Interviewer: The target is a bacterial winged helix-turn-helix transcriptional regulator.

Its sequence is: MTNESPECQDIHAHGGNIRTIEGVSDATLEKAARIFRALGDPARLRILTVLSQGEACVSELATKDQLSTVSQRLRVLHSEDIVRRKRNGKHIIYSLADRHVVEMILNALDHAGETPPAE

The starting minibinder is: PSDEQYAAFVKEFIDDNNAYIADKLDAGPIDPEFLAEIRRRVFEKAARLGMSDAEAEEAYRRLMQRMFGISQ

This is the structural model for those sequences.
Amino acid sequence: MTNESPECQDIHAHGGNIRTIEGVSDATLEKAARIFRALGDPARLRILTVLSQGEACVSELATKDQLSTVSQRLRVLHSEDIVRRKRNGKHIIYSLADRHVVEMILNALDHAGETPPAE
Amino acid sequence: PSDEQYAAFVKEFIDDNNAYIADKLDAGPIDPEFLAEIRRRVFEKAARLGMSDAEAEEAYRRLMQRMFGISQ
């Protein structure tokens, strides 16, 4: 039987007691923790919910808030790579950084919105 | 001008100057140079629309409220 398995990570039949997940660095874990802390704010989640439906400029995101307040929220999200910003002519356009961020936001909202047990 | 015309002025101004405003708001603390340039552009737009200095001042006040809220 050939054992062309990659190094030591092919333990598919027994994956229940893997103490270490190969390919997940301490830096990655730290970044993920910062992402969750940045998402721990309803006002920032509201912005992300809008961006999950498409890219937008700050004025489109600031329908009820001052531009400076929304810009500050976007700066936090951008500093953690949760959103991207790009210049398109005379506009700065924000979008979610990638599809993983989109799915994370939507899953969190779906879970939070699940019908609670009987009152 | 009516409240609706001032709102349109402010909206058009922000759309026309979106990148400049977004960049300056993203850079952190608001400096006097930014505020002075915004004021200059408001008065320039107002002049092109035939508005008086008093009307330009009101448009500027409304823009500041939209950008920063009712701050003293």

The structures and the effect of every substitution are inferred from computer predictions, not measured. What happens with A22->F/L25->Y in the binder?

Designer: The pair is predicted to be very harmful. In the binder's first helix, A22 rests against target I92, and L25 against target L67, S68 and S71. With both enlarged, the binder cannot be placed reliably. The rings may crowd the interface, though neither can be blamed alone.

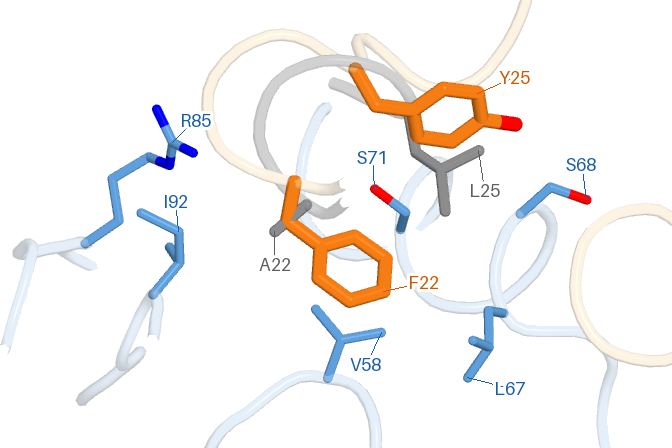
A22->F/L25->Y near target L67, S68, S71 and I92, with old side chains gray, new ones orange and target residues blue. Throughout, dashed lines are the polar contacts of just the one model drawn; only those that persist from model to model count as bonds in the text.

Interviewer: What about I21->L/M67->N?

Designer: It is inferior by the score to the parent, the best design so far. Binder L21 leans more fully on target L67, and N67, in the third helix, retains methionine's backbone pairing with target L67 and S68. However, neighbouring binder R66 loses its hydrogen bonds to target A62, D65 and L67. That loss may outweigh a new salt bridge between binder D26 and target R85.

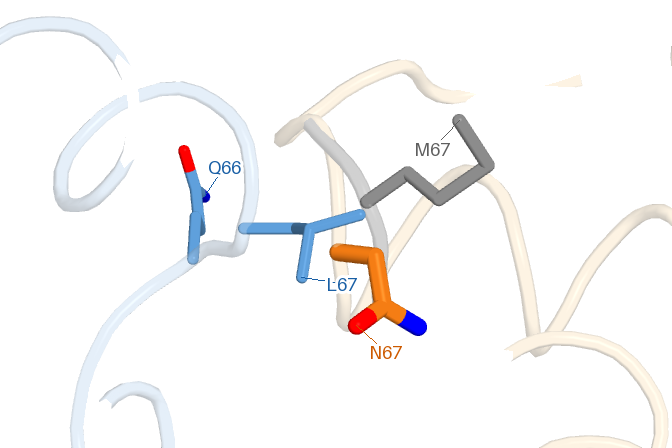
M67->N beside target Q66 and L67.

Interviewer: How does R66->M fare?

Designer: The modelled interface deteriorates. The binder's arginine donates hydrogen bonds to the backbone of target loop residues A62 and D65, which a methionine side chain cannot do. Backbone pairing with target L67 survives, and binder M67 gains contact with that leucine, apparently without making up the difference.

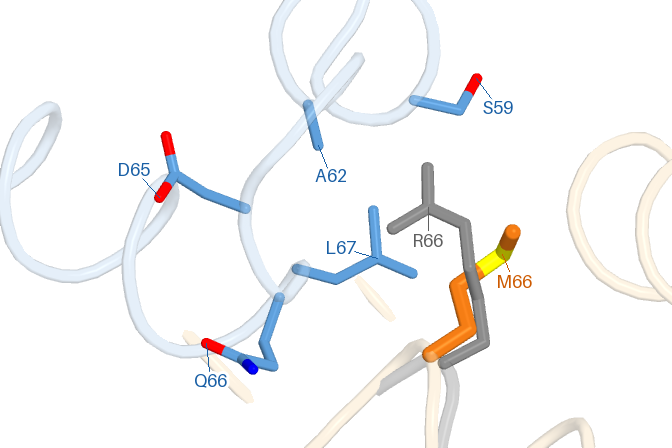
R66->M with target A62, D65 and L67.

Interviewer: And D23->Y?

Designer: It is predicted to be severely damaging. Binder D23 forms salt bridges with R85 and R87 on a target strand. Tyrosine replaces that negative charge with a bulky neutral ring, and no dependable binding arrangement emerges, suggesting that these arginines need an acidic partner.

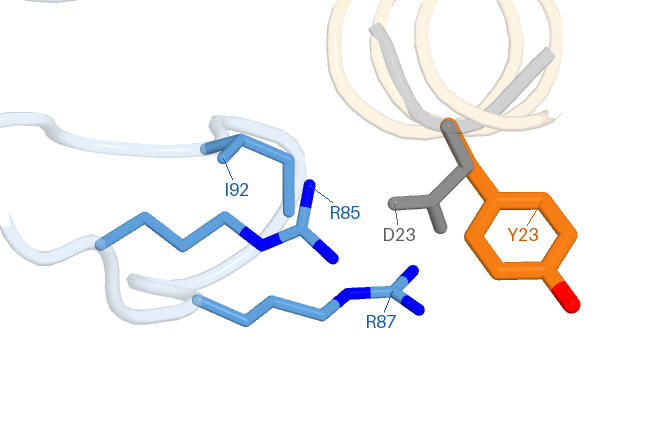
D23->Y near target R85, R87 and I92.

Interviewer: What does A27->G do?

Designer: It is predicted to be harmful. Binder A27 only grazes target R75, and glycine makes no consistent contact, although binder D26 gains a salt bridge with target R85. The contacts explain little here; glycine's flexibility may destabilize the first helix.

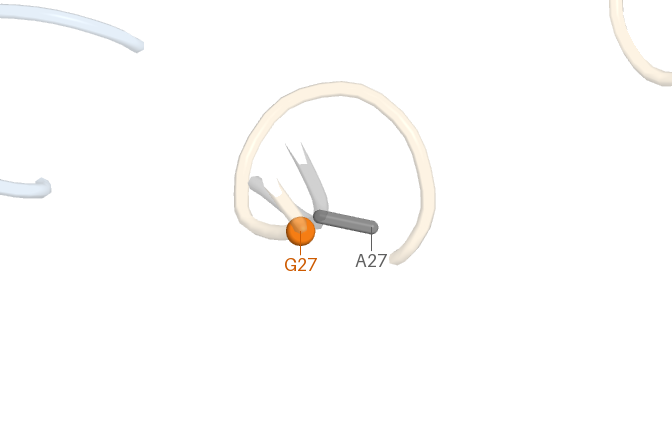
A27->G, with no target residue near enough to be drawn.

Interviewer: And G69->N?

Designer: It is predicted to be tolerated, with essentially no change, so the starting design remains the parent. In this binder loop, asparagine lies against target Q66, which glycine hardly reaches. The added contact brings no evident benefit.

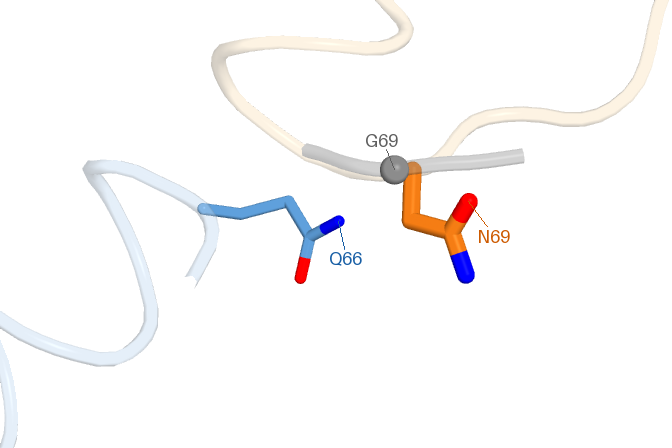
G69->N beside target Q66.

Interviewer: What comes of I14->S?

Designer: The variant is far inferior by the score. I14, in the binder's first helix, makes hydrophobic contact with target L67. With small, polar serine there, the binder's placement becomes uncertain. Covering that target leucine with nonpolar side chains seems important.

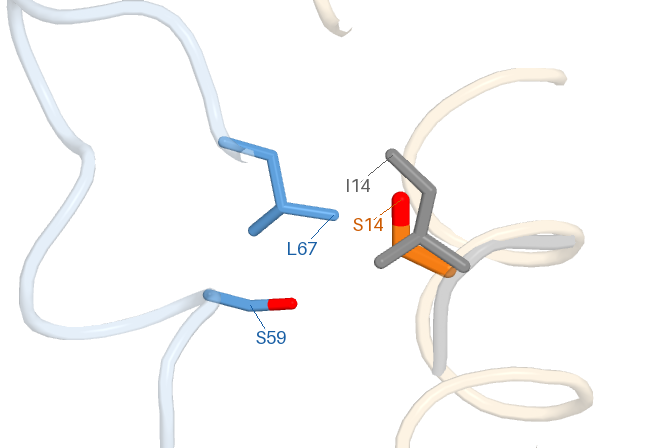
I14->S near target S59 and L67.

Interviewer: How about A22->D?

Designer: The modelled interface improves, and this variant becomes the parent. Aspartate keeps alanine's contact with target I92, adds a salt bridge to target R85, and both touches and hydrogen-bonds to target Y94. A short acidic side chain appears well matched to this spot, where a positive charge and a hydroxyl group are within reach.

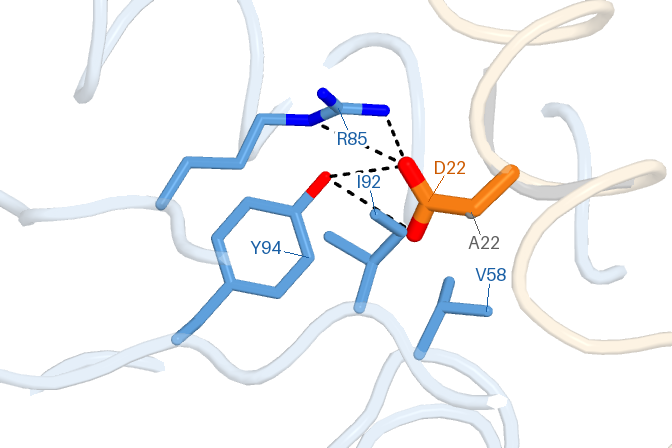
A22->D among target V58, R85, I92 and Y94.

Interviewer: On that parent, what does A19->S/G69->P do?

Designer: The pair is predicted to be damaging. Binder S19 keeps alanine's backbone pairing with target K90 and adds hydrogen bonds to target R87 and the K90 backbone, but loses contact with target H91. Binder P69 settles against target Q66, and binder D22 against target V58. The lost histidine contact or proline's rigidity might offset these gains, but the effects cannot be separated.

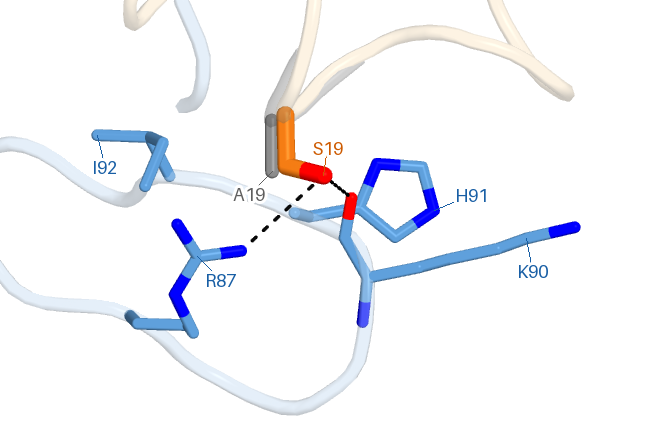
A19->S near target R87, K90, H91 and I92.

Interviewer: And Q65->E/M67->L?

Designer: Together they are predicted to be helpful, and both are carried forward. The binder's new leucine preserves the backbone hydrogen bonds to target L67 and S68 while adding nonpolar contact with target L67. Binder position 65 only brushes target Q66, before and after. Closer hydrophobic packing is a plausible explanation, but the glutamate could contribute too.

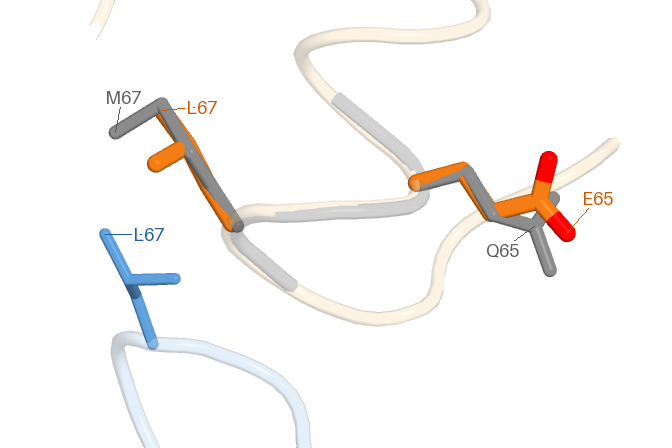
Q65->E/M67->L with target L67.

Interviewer: What happens with L25->Y/R66->Q?

Designer: The modelled interface deteriorates sharply, leaving no trustworthy arrangement of the complex. In the parent, binder L25 sits against target L67, S68 and S71, and its backbone hydrogen-bonds to target R75. Binder R66 holds the target backbone at A62 and D65. Tyrosine may be too bulky, or glutamine too short. Both positions also changed in earlier unfavourable variants, so either could be responsible.

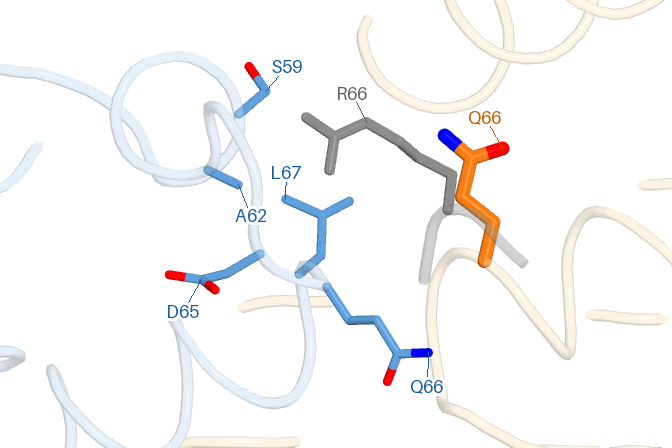
R66->Q near target A62, D65 and L67.

Interviewer: How does N18->T/A19->G compare?

Designer: It is greatly inferior by the score. Binder N18 touches target H91 and hydrogen-bonds to the backbone of target I92, while A19 nestles against target K90, H91 and I92. The variant has no reliable docking position. Threonine may fail to reproduce the hydrogen bond, and glycine removes a packing methyl group and may loosen the helix.

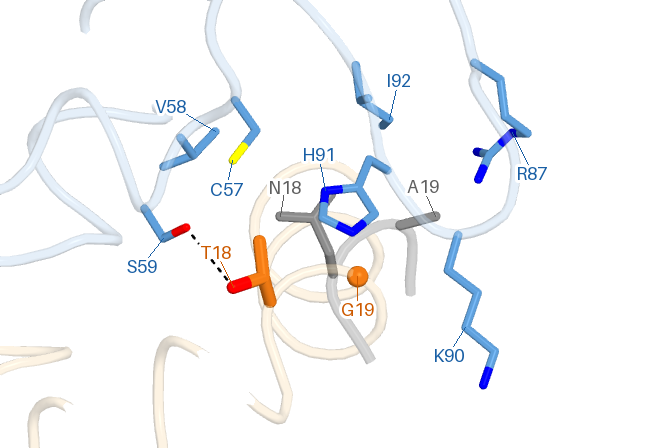
N18->T/A19->G with target residues including K90, H91 and I92.

Interviewer: What about F68->Y?

Designer: It is predicted to be very harmful. Either ring lies against target S68, and the variant even gains a salt bridge between binder D16 and target K90, so the contacts do not account for the result. Perhaps the added hydroxyl is poorly accommodated.

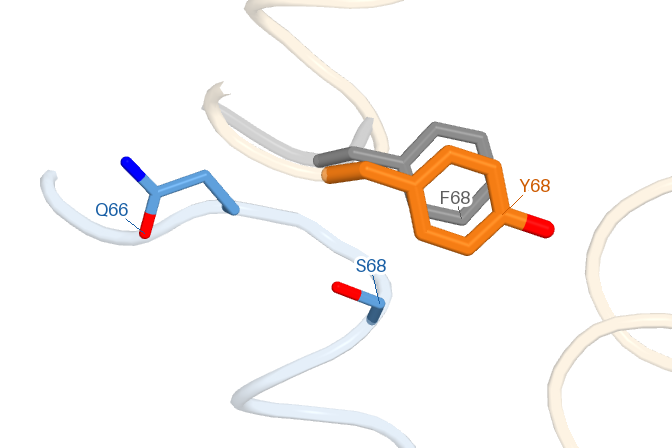
F68->Y beside target Q66 and S68.

Interviewer: And N18->Q?

Designer: That is predicted to be highly damaging. Glutamine retains the amide but is one carbon longer, and the binder no longer finds a convincing fit. Asparagine's reach probably matters for bonding to the backbone of target I92 while staying against target H91.

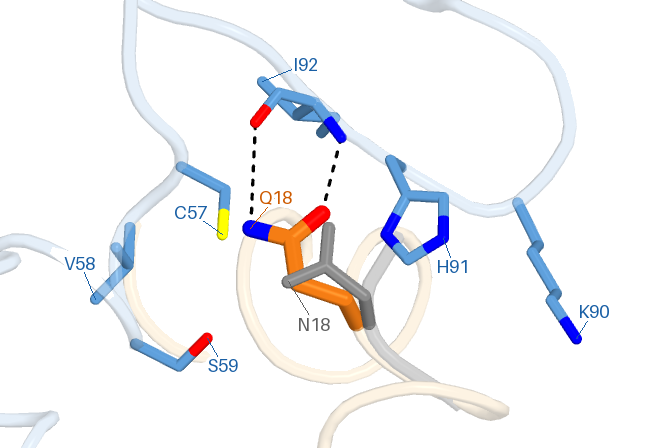
N18->Q near target C57, V58, H91 and I92.

Interviewer: What does D26->W do?

Designer: It is predicted to be advantageous and joins the parent. Binder D26 touches target R85 and hydrogen-bonds through its backbone to target R75. Tryptophan keeps those interactions and spreads across target L74, R75, H78 and Y94 as well. Its broad ring seems to cover a surface between the target's helix and strands that aspartate is too small to span.

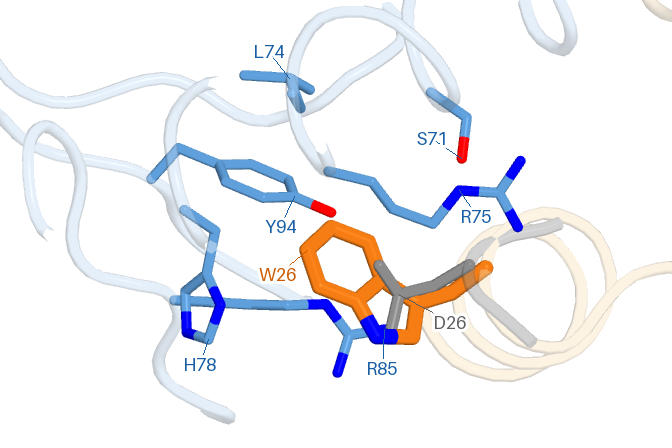
D26->W among target L74, R75, H78, R85 and Y94.

Interviewer: How does R66->E fare?

Designer: The modelled interface deteriorates badly. In this parent, binder R66 hydrogen-bonds to the backbone of target S59, A62, D65 and L67, whereas glutamate merely skims target Q66. Binder I14 also loses contact with target L67, and binder L67 loses its hydrogen bonds to target S68. A negatively charged side chain cannot donate to backbone carbonyls, and its mismatch here probably unsettles the surrounding interface.

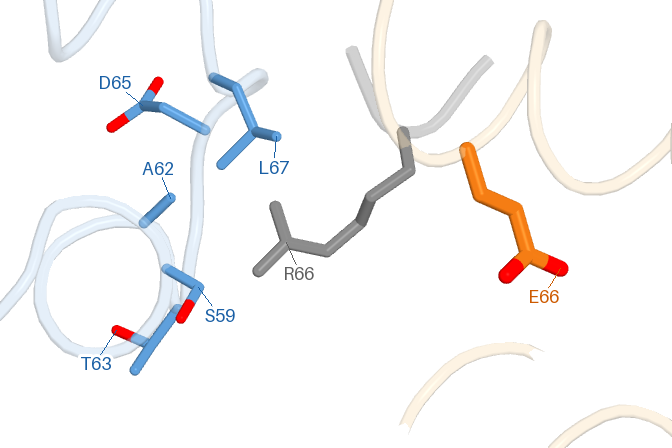
R66->E near target S59, A62, D65 and L67.

Interviewer: Which design comes out best overall?

Designer: The one carrying A22->D/D26->W/Q65->E/M67->L. It is far superior to the start by the score, and its interface is predicted with confidence.

Its sequence is: PSDEQYAAFVKEFIDDNNAYIDDKLWAGPIDPEFLAEIRRRVFEKAARLGMSDAEAEEAYRRLMERLFGISQ

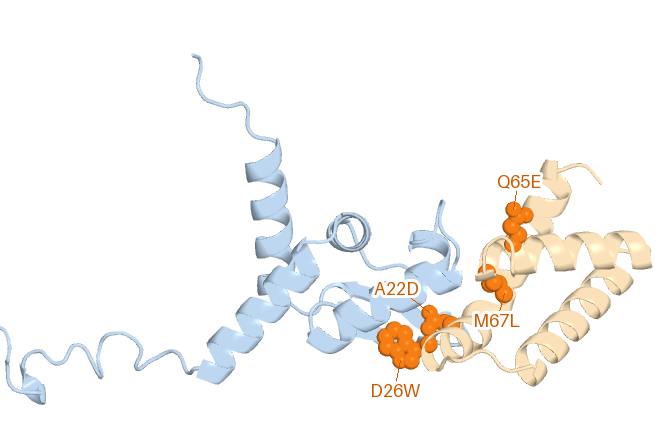
The whole final complex, with the target pale blue, the binder pale orange and side chains that differ from the start as orange spheres.

Interviewer: What does this target want from a binder?

Designer: Along the binder's first helix, the predictions favor aspartates at 22 and 23 facing the target's R85 and R87 patch, and tryptophan at 26 covering the surface around target H78 and Y94. They favor keeping asparagine at 18 and alanine at 19 against target K90 to I92, with nonpolar I14 and L25 against target L67.

In the third helix, they favor arginine at 66 to donate hydrogen bonds to the target backbone, and phenylalanine at 68. Leucine at 67 also appears suitable, though its support comes only in combination with E65.

They disfavor removing the charge at binder position 23, replacing the arginine at 66, or putting serine at 14 or glycine at 27. Tyrosine at 25 is suspect, but is seen only in paired substitutions. Even conservative changes at 18 and 68 carry a large predicted cost, so chemical resemblance alone is a poor guide at those positions.